The target is a bacterial N-acetyltransferase domain-containing protein.

Target sequence (residues cited without a prefix): MNYKIIRLTDNPALKEQAAQWFHEKWNIPLAAYMESMEACLTDKSPVPQWYLAIENNRIIGGLGVIENDFHNRKDLTPNVCAVYIEQDKRGNGIAGALLDYVCADMKEKGIDALYLLTDHTAFYERYGWEFFCMVQGDGEPELSRMYVHRG

Starting antibody Fv (heavy chain H: and light chain L:, each numbered sequentially): VH: QVQLPESGPRLVKPSETLSLTCSVSGESINSSDNYWTWIRQHPGKGLEWIGNIHYSGYTEYSPSLKTRLTISIDTSKNQFYLRLNSATAADTAVYYCARLYFKTISWRLVYYKMDVWGQGTTVTVSS VL: DIVMTQSPLSLPVTPGEPASISCRSSQSLVTAGGNNFLDWYLQKPGQSPQLLIYLASNRDSGVPDRFSGSGSGTYFTLKISRVEAEDVGVYYCMQSLRTPWTFGQGTKVEIK

Folding the sequences together gives this model.
Amino acid sequence: MNYKIIRLTDNPALKEQAAQWFHEKWNIPLAAYMESMEACLTDKSPVPQWYLAIENNRIIGGLGVIENDFHNRKDLTPNVCAVYIEQDKRGNGIAGALLDYVCADMKEKGIDALYLLTDHTAFYERYGWEFFCMVQGDGEPELSRMYVHRG
Amino acid sequence: QVQLPESGPRLVKPSETLSLTCSVSGESINSSDNYWTWIRQHPGKGLEWIGNIHYSGYTEYSPSLKTRLTISIDTSKNQFYLRLNSATAADTAVYYCARLYFKTISWRLVYYKMDVWGQGTTVTVSS
Amino acid sequence: DIVMTQSPLSLPVTPGEPASISCRSSQSLVTAGGNNFLDWYLQKPGQSPQLLIYLASNRDSGVPDRFSGSGSGTYFTLKISRVEAEDVGVYYCMQSLRTPWTFGQGTKVEIK
């Protein structure tokens, strides 16, 4: 596997391509990704930040770090979101590499704890994340699982 | 109650610009949770999506119309607009504006609802 | 473009009778998040379209419970358990997964 992990802040020309890619995977409105990515490029804050795995000019994976991933625990911040690996690239450790890169990048910026909402029960543990608590997603009747990674 | 009356010329000559206004009442167009949408319906047939605009100015256009199409928004007037250059007879249709409401409920769950439509305005492109 | 194909295109019904309309998409309409981005609309004679079902199976507010949607991936169904006279019109499915958003051809439901 010959791919690179990059930050959007270091690669501003990729903003539109990245926003479109995430939109295609999750169908969250394109405008929402564009707004977050514009904030990533113009704010001096380490959050929001967006990360991509790129092979031969193709985005093959990515994730974001945002202040809050639409849940009631505003104190559990920042949040890793939108973790996605292209189906043909799964099973090659790319998700783990992205998560490790993000944890290291955020720790360098003074952020020692990251939180992640997921319905998975055995996936993120393999990458050093621990179940933390249940939280209420905005407008959802059921609780969601929140994981933490402490650096 | 949110209402979306369309207005503009009902007859457009070929090669001229088709221009329509959608006036939003009962809600501010300046909402991060809405796309403002144009849809058209050709005589005797089905519906065609034209494009969307977000209050921030971000647009999405039908690829078949993109080279002739501009959708714009004026938040101070609570209006959004359709401009289709170089009109042809194929552009004859009933034109609707619609609100596309979306809500991101969690990272895994978003929904879209095109739940408010205008009454429609017929535009004929004829020499 | 994602092509949406409805069947039947014309559906004459007797009041009180059930009705069923299918919609097939040329590509899967499900995302990584598990939602199917398929809506159903009714356009009554002389009116603009009105939303019936969003995300394949959710009734919009105020839509009678005789309307139900089901399906996943590339095949979806709208059912009316007991057709009423007010249900006549043209029914459209629409996908909102990929631009351009596309509609089926429409199914005209009318009293025979």

All structures and binding changes here are computed predictions, not laboratory measurements.

## Design 1

Q: By your best estimate, do H:Arg108Trp and L:Arg98Leu strengthen, weaken or preserve the starting design's binding?

A: They weaken it, by this prediction. H:Arg108 in CDR-H3 starts with a salt bridge to Asp119, and L:Arg98 in CDR-L3 rests against Glu24. Hydrophobic side chains may suit these acidic neighbours poorly, but the variant cannot be placed reliably, and neither replacement can be blamed alone.

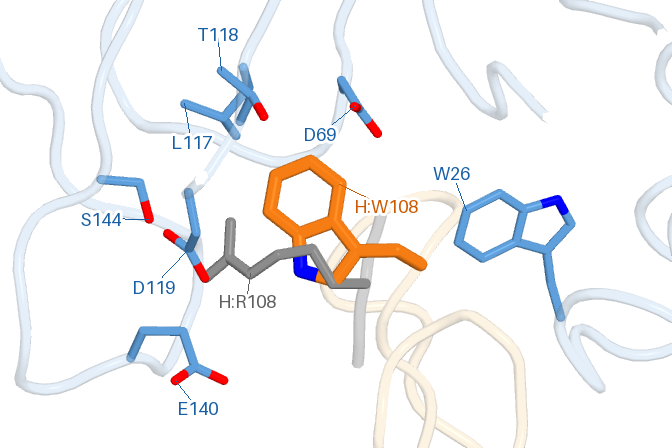
H:Arg108Trp is shown with Trp26, Asp119 and Glu140 (old side chain gray, new one orange, target residues blue). Only one of the repeated predictions is pictured each time, with dashes for its possible hydrogen bonds; the discussion ignores those that don't recur across predictions.

## Design 2

Q: Do H:Tyr58Ser and H:Arg108Ser weaken binding?

A: No, they greatly strengthen predicted binding, and both are carried forward. Position H:58 in CDR-H2 lets go of Ala31 and Met34, while H:108 trades its Asp119 salt bridge for contact with Trp26. H:Ile105 loses Gly139 and H:Ser106 loses its hydrogen bond to Glu140, but H:Trp107 gains Ala32, Ser36 and Ile66. Removing bulk may let that tryptophan settle more snugly, though the credit belongs to the pair.

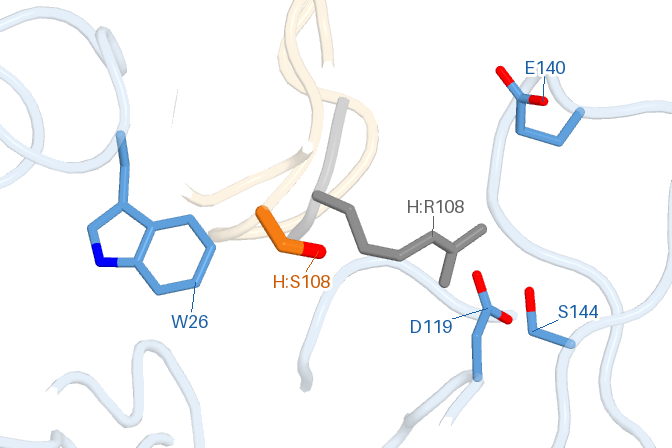
H:Arg108Ser is shown with the target's Trp26, Asp119 and Glu140.

## Design 3

Q: Do H:Ile105Val and H:Tyr111Glu give better affinity than the best design so far?

A: No, predicted affinity is much poorer. Before this CDR-H3 change, H:Ile105 leans on Glu140 and H:Tyr111 has no consistent target contact. The variant's binding geometry is uncertain, so its contacts offer no explanation.

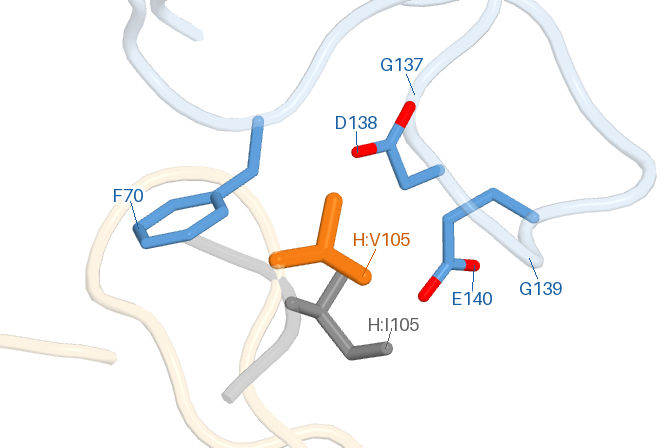
H:Ile105Val is shown with the target's Asp138, Gly139 and Glu140.

## Design 4

Q: Would you expect H:Ser106Tyr and L:Arg98Ala to strengthen, weaken or preserve binding?

A: They weaken it sharply, by this estimate. H:Ser106 only grazes Ile28, Asp69 and Phe70, while L:Arg98 hydrogen-bonds to the Glu24 backbone. Tyrosine may crowd the loop, and alanine lacks arginine's reach, but no dependable complex emerges to support either idea.

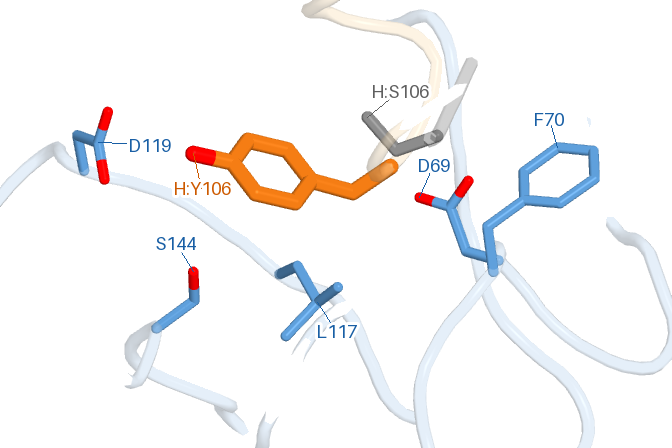
H:Ser106Tyr is shown with the target's Asp69, Phe70 and Leu117.

## Design 5

Q: Do L:Phe37Gln and L:Arg98Tyr weaken binding?

A: No, predicted binding looks about the same, and neither is kept. In CDR-L1, L:Gln37 retains phenylalanine's contact with Asn27 and adds a hydrogen bond to it, while L:Tyr98 loses arginine's hold on Glu24. The gain and loss may cancel, or both may matter little.

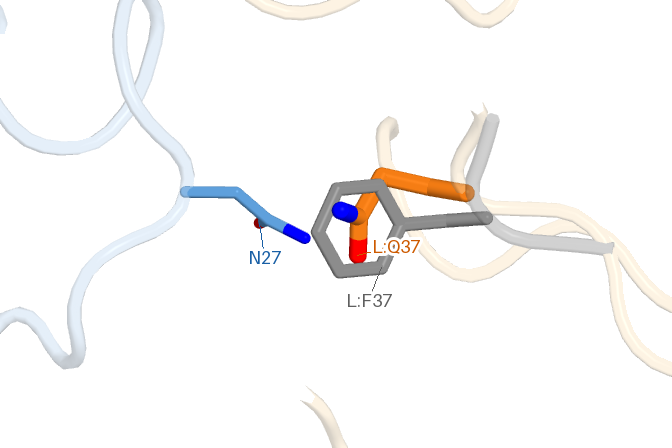
L:Phe37Gln is shown with the target's Asn27.

## Design 6

Q: Does H:Ser106His improve on the affinity of the best design so far?

A: No, computed affinity is poorer. Where serine makes only glancing contacts, histidine meets Leu117 and hydrogen-bonds to Ser144, and neighbouring H:Ile105 gains Gly137, Asp138 and Gly139. However, H:Trp107 loses Ala32 and Ser36, and H:Ser108 loses Trp26. The loop seems to shift toward new partners at the expense of more valuable ones.

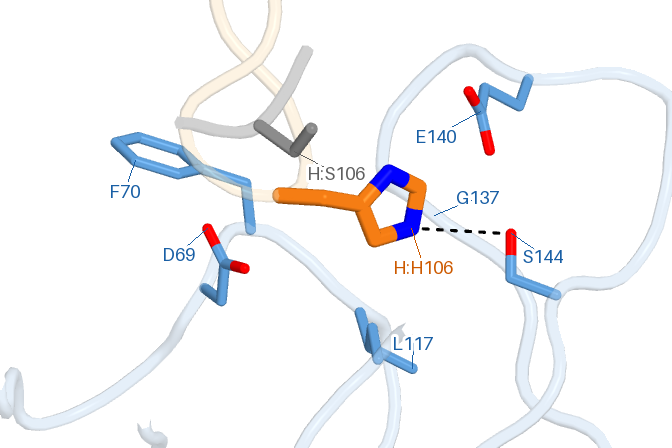
H:Ser106His is shown with the target's Phe70, Leu117 and Ser144.

## Design 7

Q: By your estimate, does H:Ile105Glu strengthen, weaken or preserve binding?

A: It weakens predicted binding. Glutamate still touches Glu140, as isoleucine does, but brings a negative charge close to that acidic side chain. Repulsion is the likely cost.

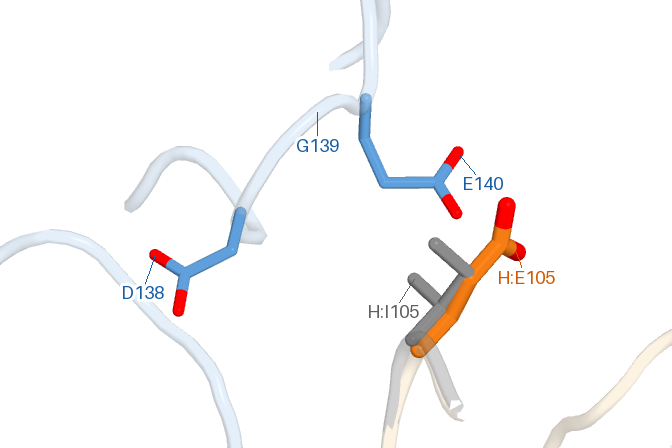
H:Ile105Glu is shown with the target's Asp138, Gly139 and Glu140.

## Design 8

Q: Do H:Thr104Ser and H:Ser106Asp weaken binding?

A: Yes, the predicted loss is large. Serine lacks the methyl group of H:Thr104, a residue lying against Phe70, and aspartate adds negative charge where H:Ser106 brushes Asp69. Either could hurt, but both explanations are tentative because the variant has no trustworthy placement.

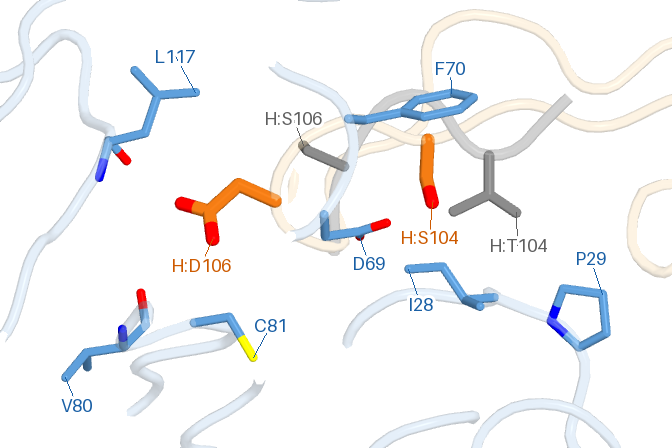
H:Thr104Ser and H:Ser106Asp are shown with the target's Ile28, Asp69 and Phe70.

## Design 9

Q: Does H:Thr104Ala give better affinity than the best design so far?

A: No, modelled affinity is poorer. Alanine keeps threonine's contact with Phe70, so no lost partner explains the result. The smaller side chain may simply cover less of the ring.

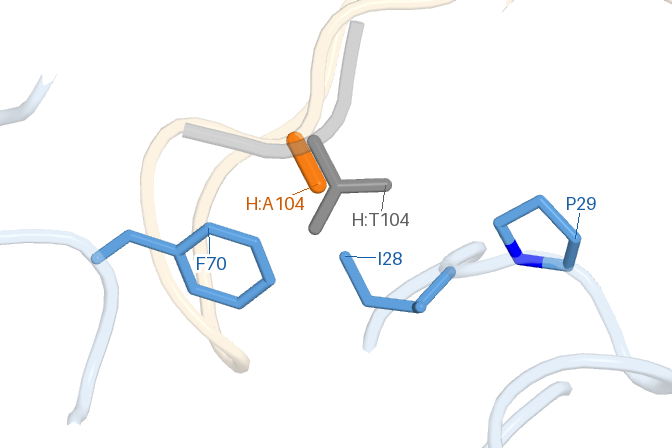
H:Thr104Ala is shown with the target's Ile28, Pro29 and Phe70.

## Design 10

Q: Is H:Ser106Trp likely to strengthen, weaken or preserve binding?

A: It weakens it greatly, by this estimate. No reliable bound arrangement is found once tryptophan replaces the serine that skims Ile28, Asp69 and Phe70. Taken with the histidine result, this suggests that the loop needs a small residue here, even one that hardly engages the target.

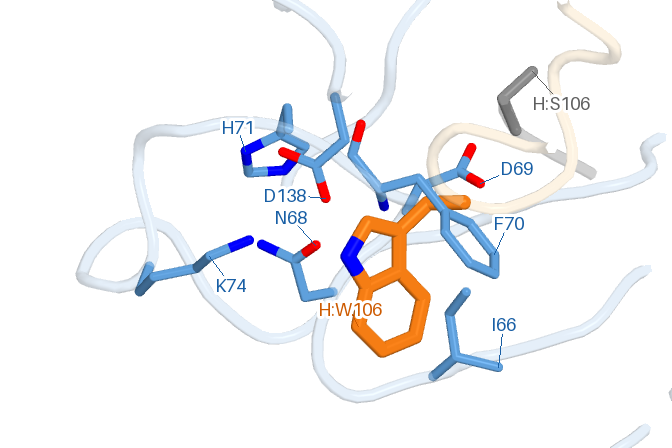
H:Ser106Trp is overlaid on the earlier design's pose, with the target's Asp69, Phe70 and His71.

## Design 11

Q: Do H:Trp107Leu and H:Tyr111Lys weaken binding?

A: Yes, predicted binding falls steeply. H:Trp107 nestles among Ile28, Ala32, Tyr33, Ser36, Trp50, Ile66, Phe70 and Cys81, with a backbone hydrogen bond to Asp69. Leucine probably cannot fill this largely hydrophobic pocket. Still, the variant's position is uncertain, and H:Tyr111 may support the loop despite having no regular target partner.

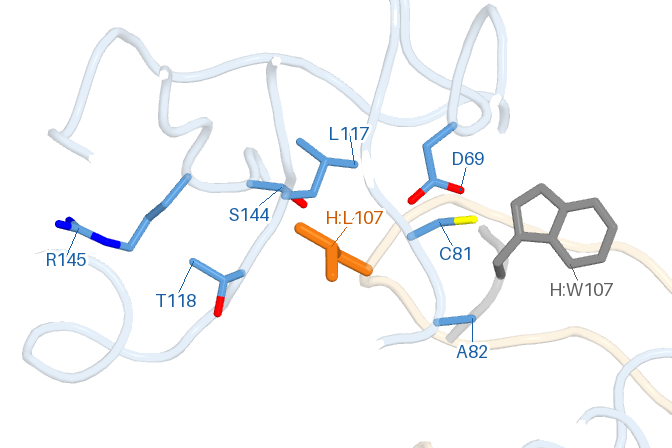
H:Trp107Leu is overlaid on the earlier design's pose, with the target's Asp69, Cys81 and Ala82.

## Design 12

Q: Do H:Tyr112His and L:Leu97Phe raise affinity above that of the best design so far?

A: No, expected affinity is much poorer. H:Tyr112 in CDR-H3 hydrogen-bonds to the Asn27 backbone and lies against Pro29, and histidine does neither. In CDR-L3, L:Phe97 only grazes Asn27, which leucine packs against. H:Leu109 gains Glu140, while H:Trp107 loses Ser36. Both chains appear to loosen their grip around Asn27.

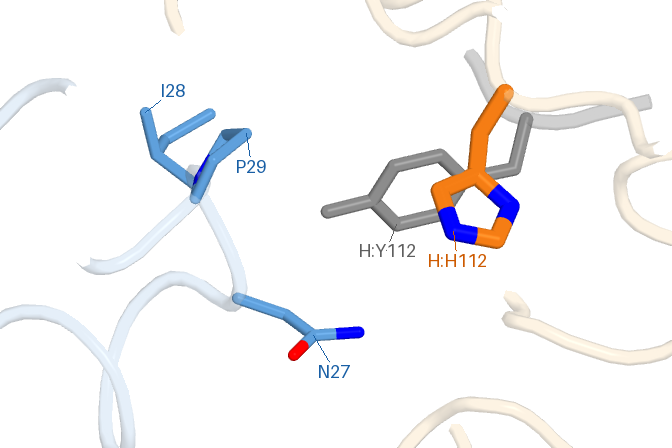
H:Tyr112His is shown with the target's Asn27, Ile28 and Pro29.

## Design 13

Q: Would you estimate that H:Tyr112His alone strengthens, weakens or preserves binding?

A: It weakens it greatly, by this prediction. Histidine only brushes Asn27, losing the backbone hydrogen bond and the Pro29 contact, probably because it cannot reach as far as tyrosine's hydroxyl. This replacement is thus enough for a large loss without L:Leu97Phe.

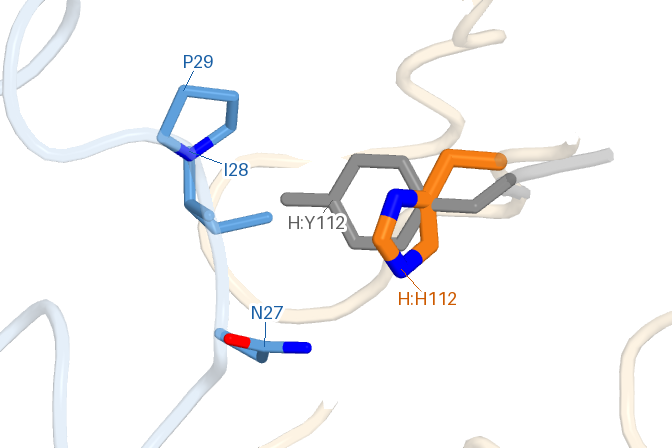
H:Tyr112His on its own is shown with the target's Asn27, Ile28 and Pro29.

## Design 14

Q: Does H:Thr104Phe weaken binding?

A: No, it strengthens predicted binding and is carried forward. Phenylalanine keeps threonine's contact with Phe70 and also reaches Ile28, while H:Trp107 gains packing against Asp69. The larger ring plausibly covers this hydrophobic patch better, which also fits the loss with alanine.

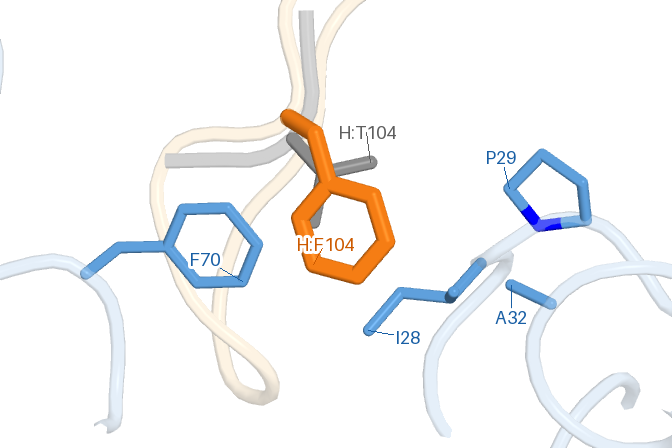
H:Thr104Phe is shown with the target's Ile28, Pro29 and Phe70.

## Design 15

Q: Does H:Phe102Arg give better affinity than the best design so far?

A: No, predicted affinity is far poorer. Arginine at this CDR-H3 position still rests on Pro29. H:Tyr112 gains contact with that proline but loses its hydrogen bond to the Asn27 backbone. The damage may therefore be indirect, with phenylalanine helping to hold the tyrosine in place.

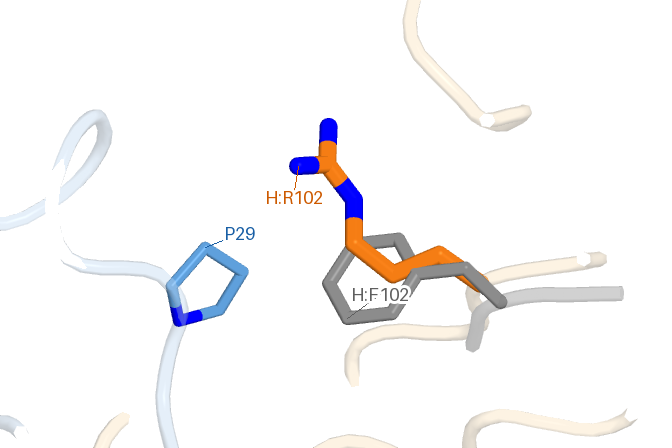
H:Phe102Arg is shown with the target's Pro29.

## What the predictions favor

Design 14 is the best overall, carrying H:Tyr58Ser, H:Thr104Phe and H:Arg108Ser, with far stronger predicted binding than the starting design.

Its sequence is: VH: QVQLPESGPRLVKPSETLSLTCSVSGESINSSDNYWTWIRQHPGKGLEWIGNIHYSGSTEYSPSLKTRLTISIDTSKNQFYLRLNSATAADTAVYYCARLYFKFISWSLVYYKMDVWGQGTTVTVSS VL: DIVMTQSPLSLPVTPGEPASISCRSSQSLVTAGGNNFLDWYLQKPGQSPQLLIYLASNRDSGVPDRFSGSGSGTYFTLKISRVEAEDVGVYYCMQSLRTPWTFGQGTKVEIK

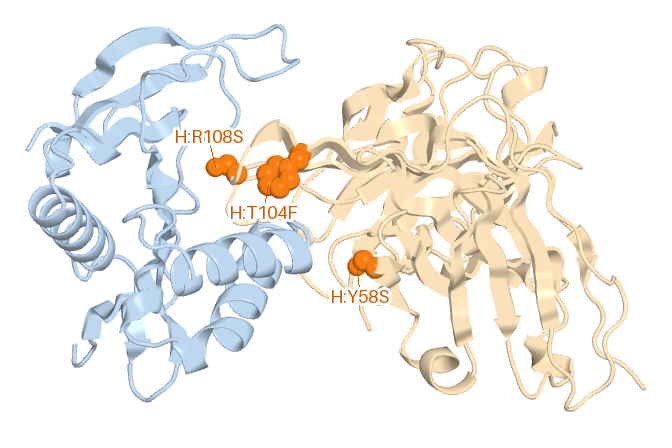
The final complex is shown with the target pale blue, the binder pale orange and the side chains that differ from the start as orange spheres.

The predictions favor an interface led by aromatic residues in CDR-H3. H:Trp107 fills the pocket lined by Tyr33, Trp50 and Ile66, H:Phe104 covers Ile28 and Phe70, H:Phe102 meets Pro29, and H:Tyr112 hydrogen-bonds to the Asn27 backbone. The light chain holds the stretch from Glu24 to Asn27 through L:Thr31, L:Ala32, L:Phe37, L:Ser96, L:Leu97 and L:Arg98, and tolerates glutamine at L:37 paired with tyrosine at L:98.

Around this core, they favor a small serine at H:106, uncharged isoleucine at H:105, and serines at H:58 and H:108, tested only together. They disfavor negative charge beside Glu140, bulk at H:106, shrinking H:104 or H:112, arginine at H:102, and new contacts that come at the expense of the fit of H:Trp107.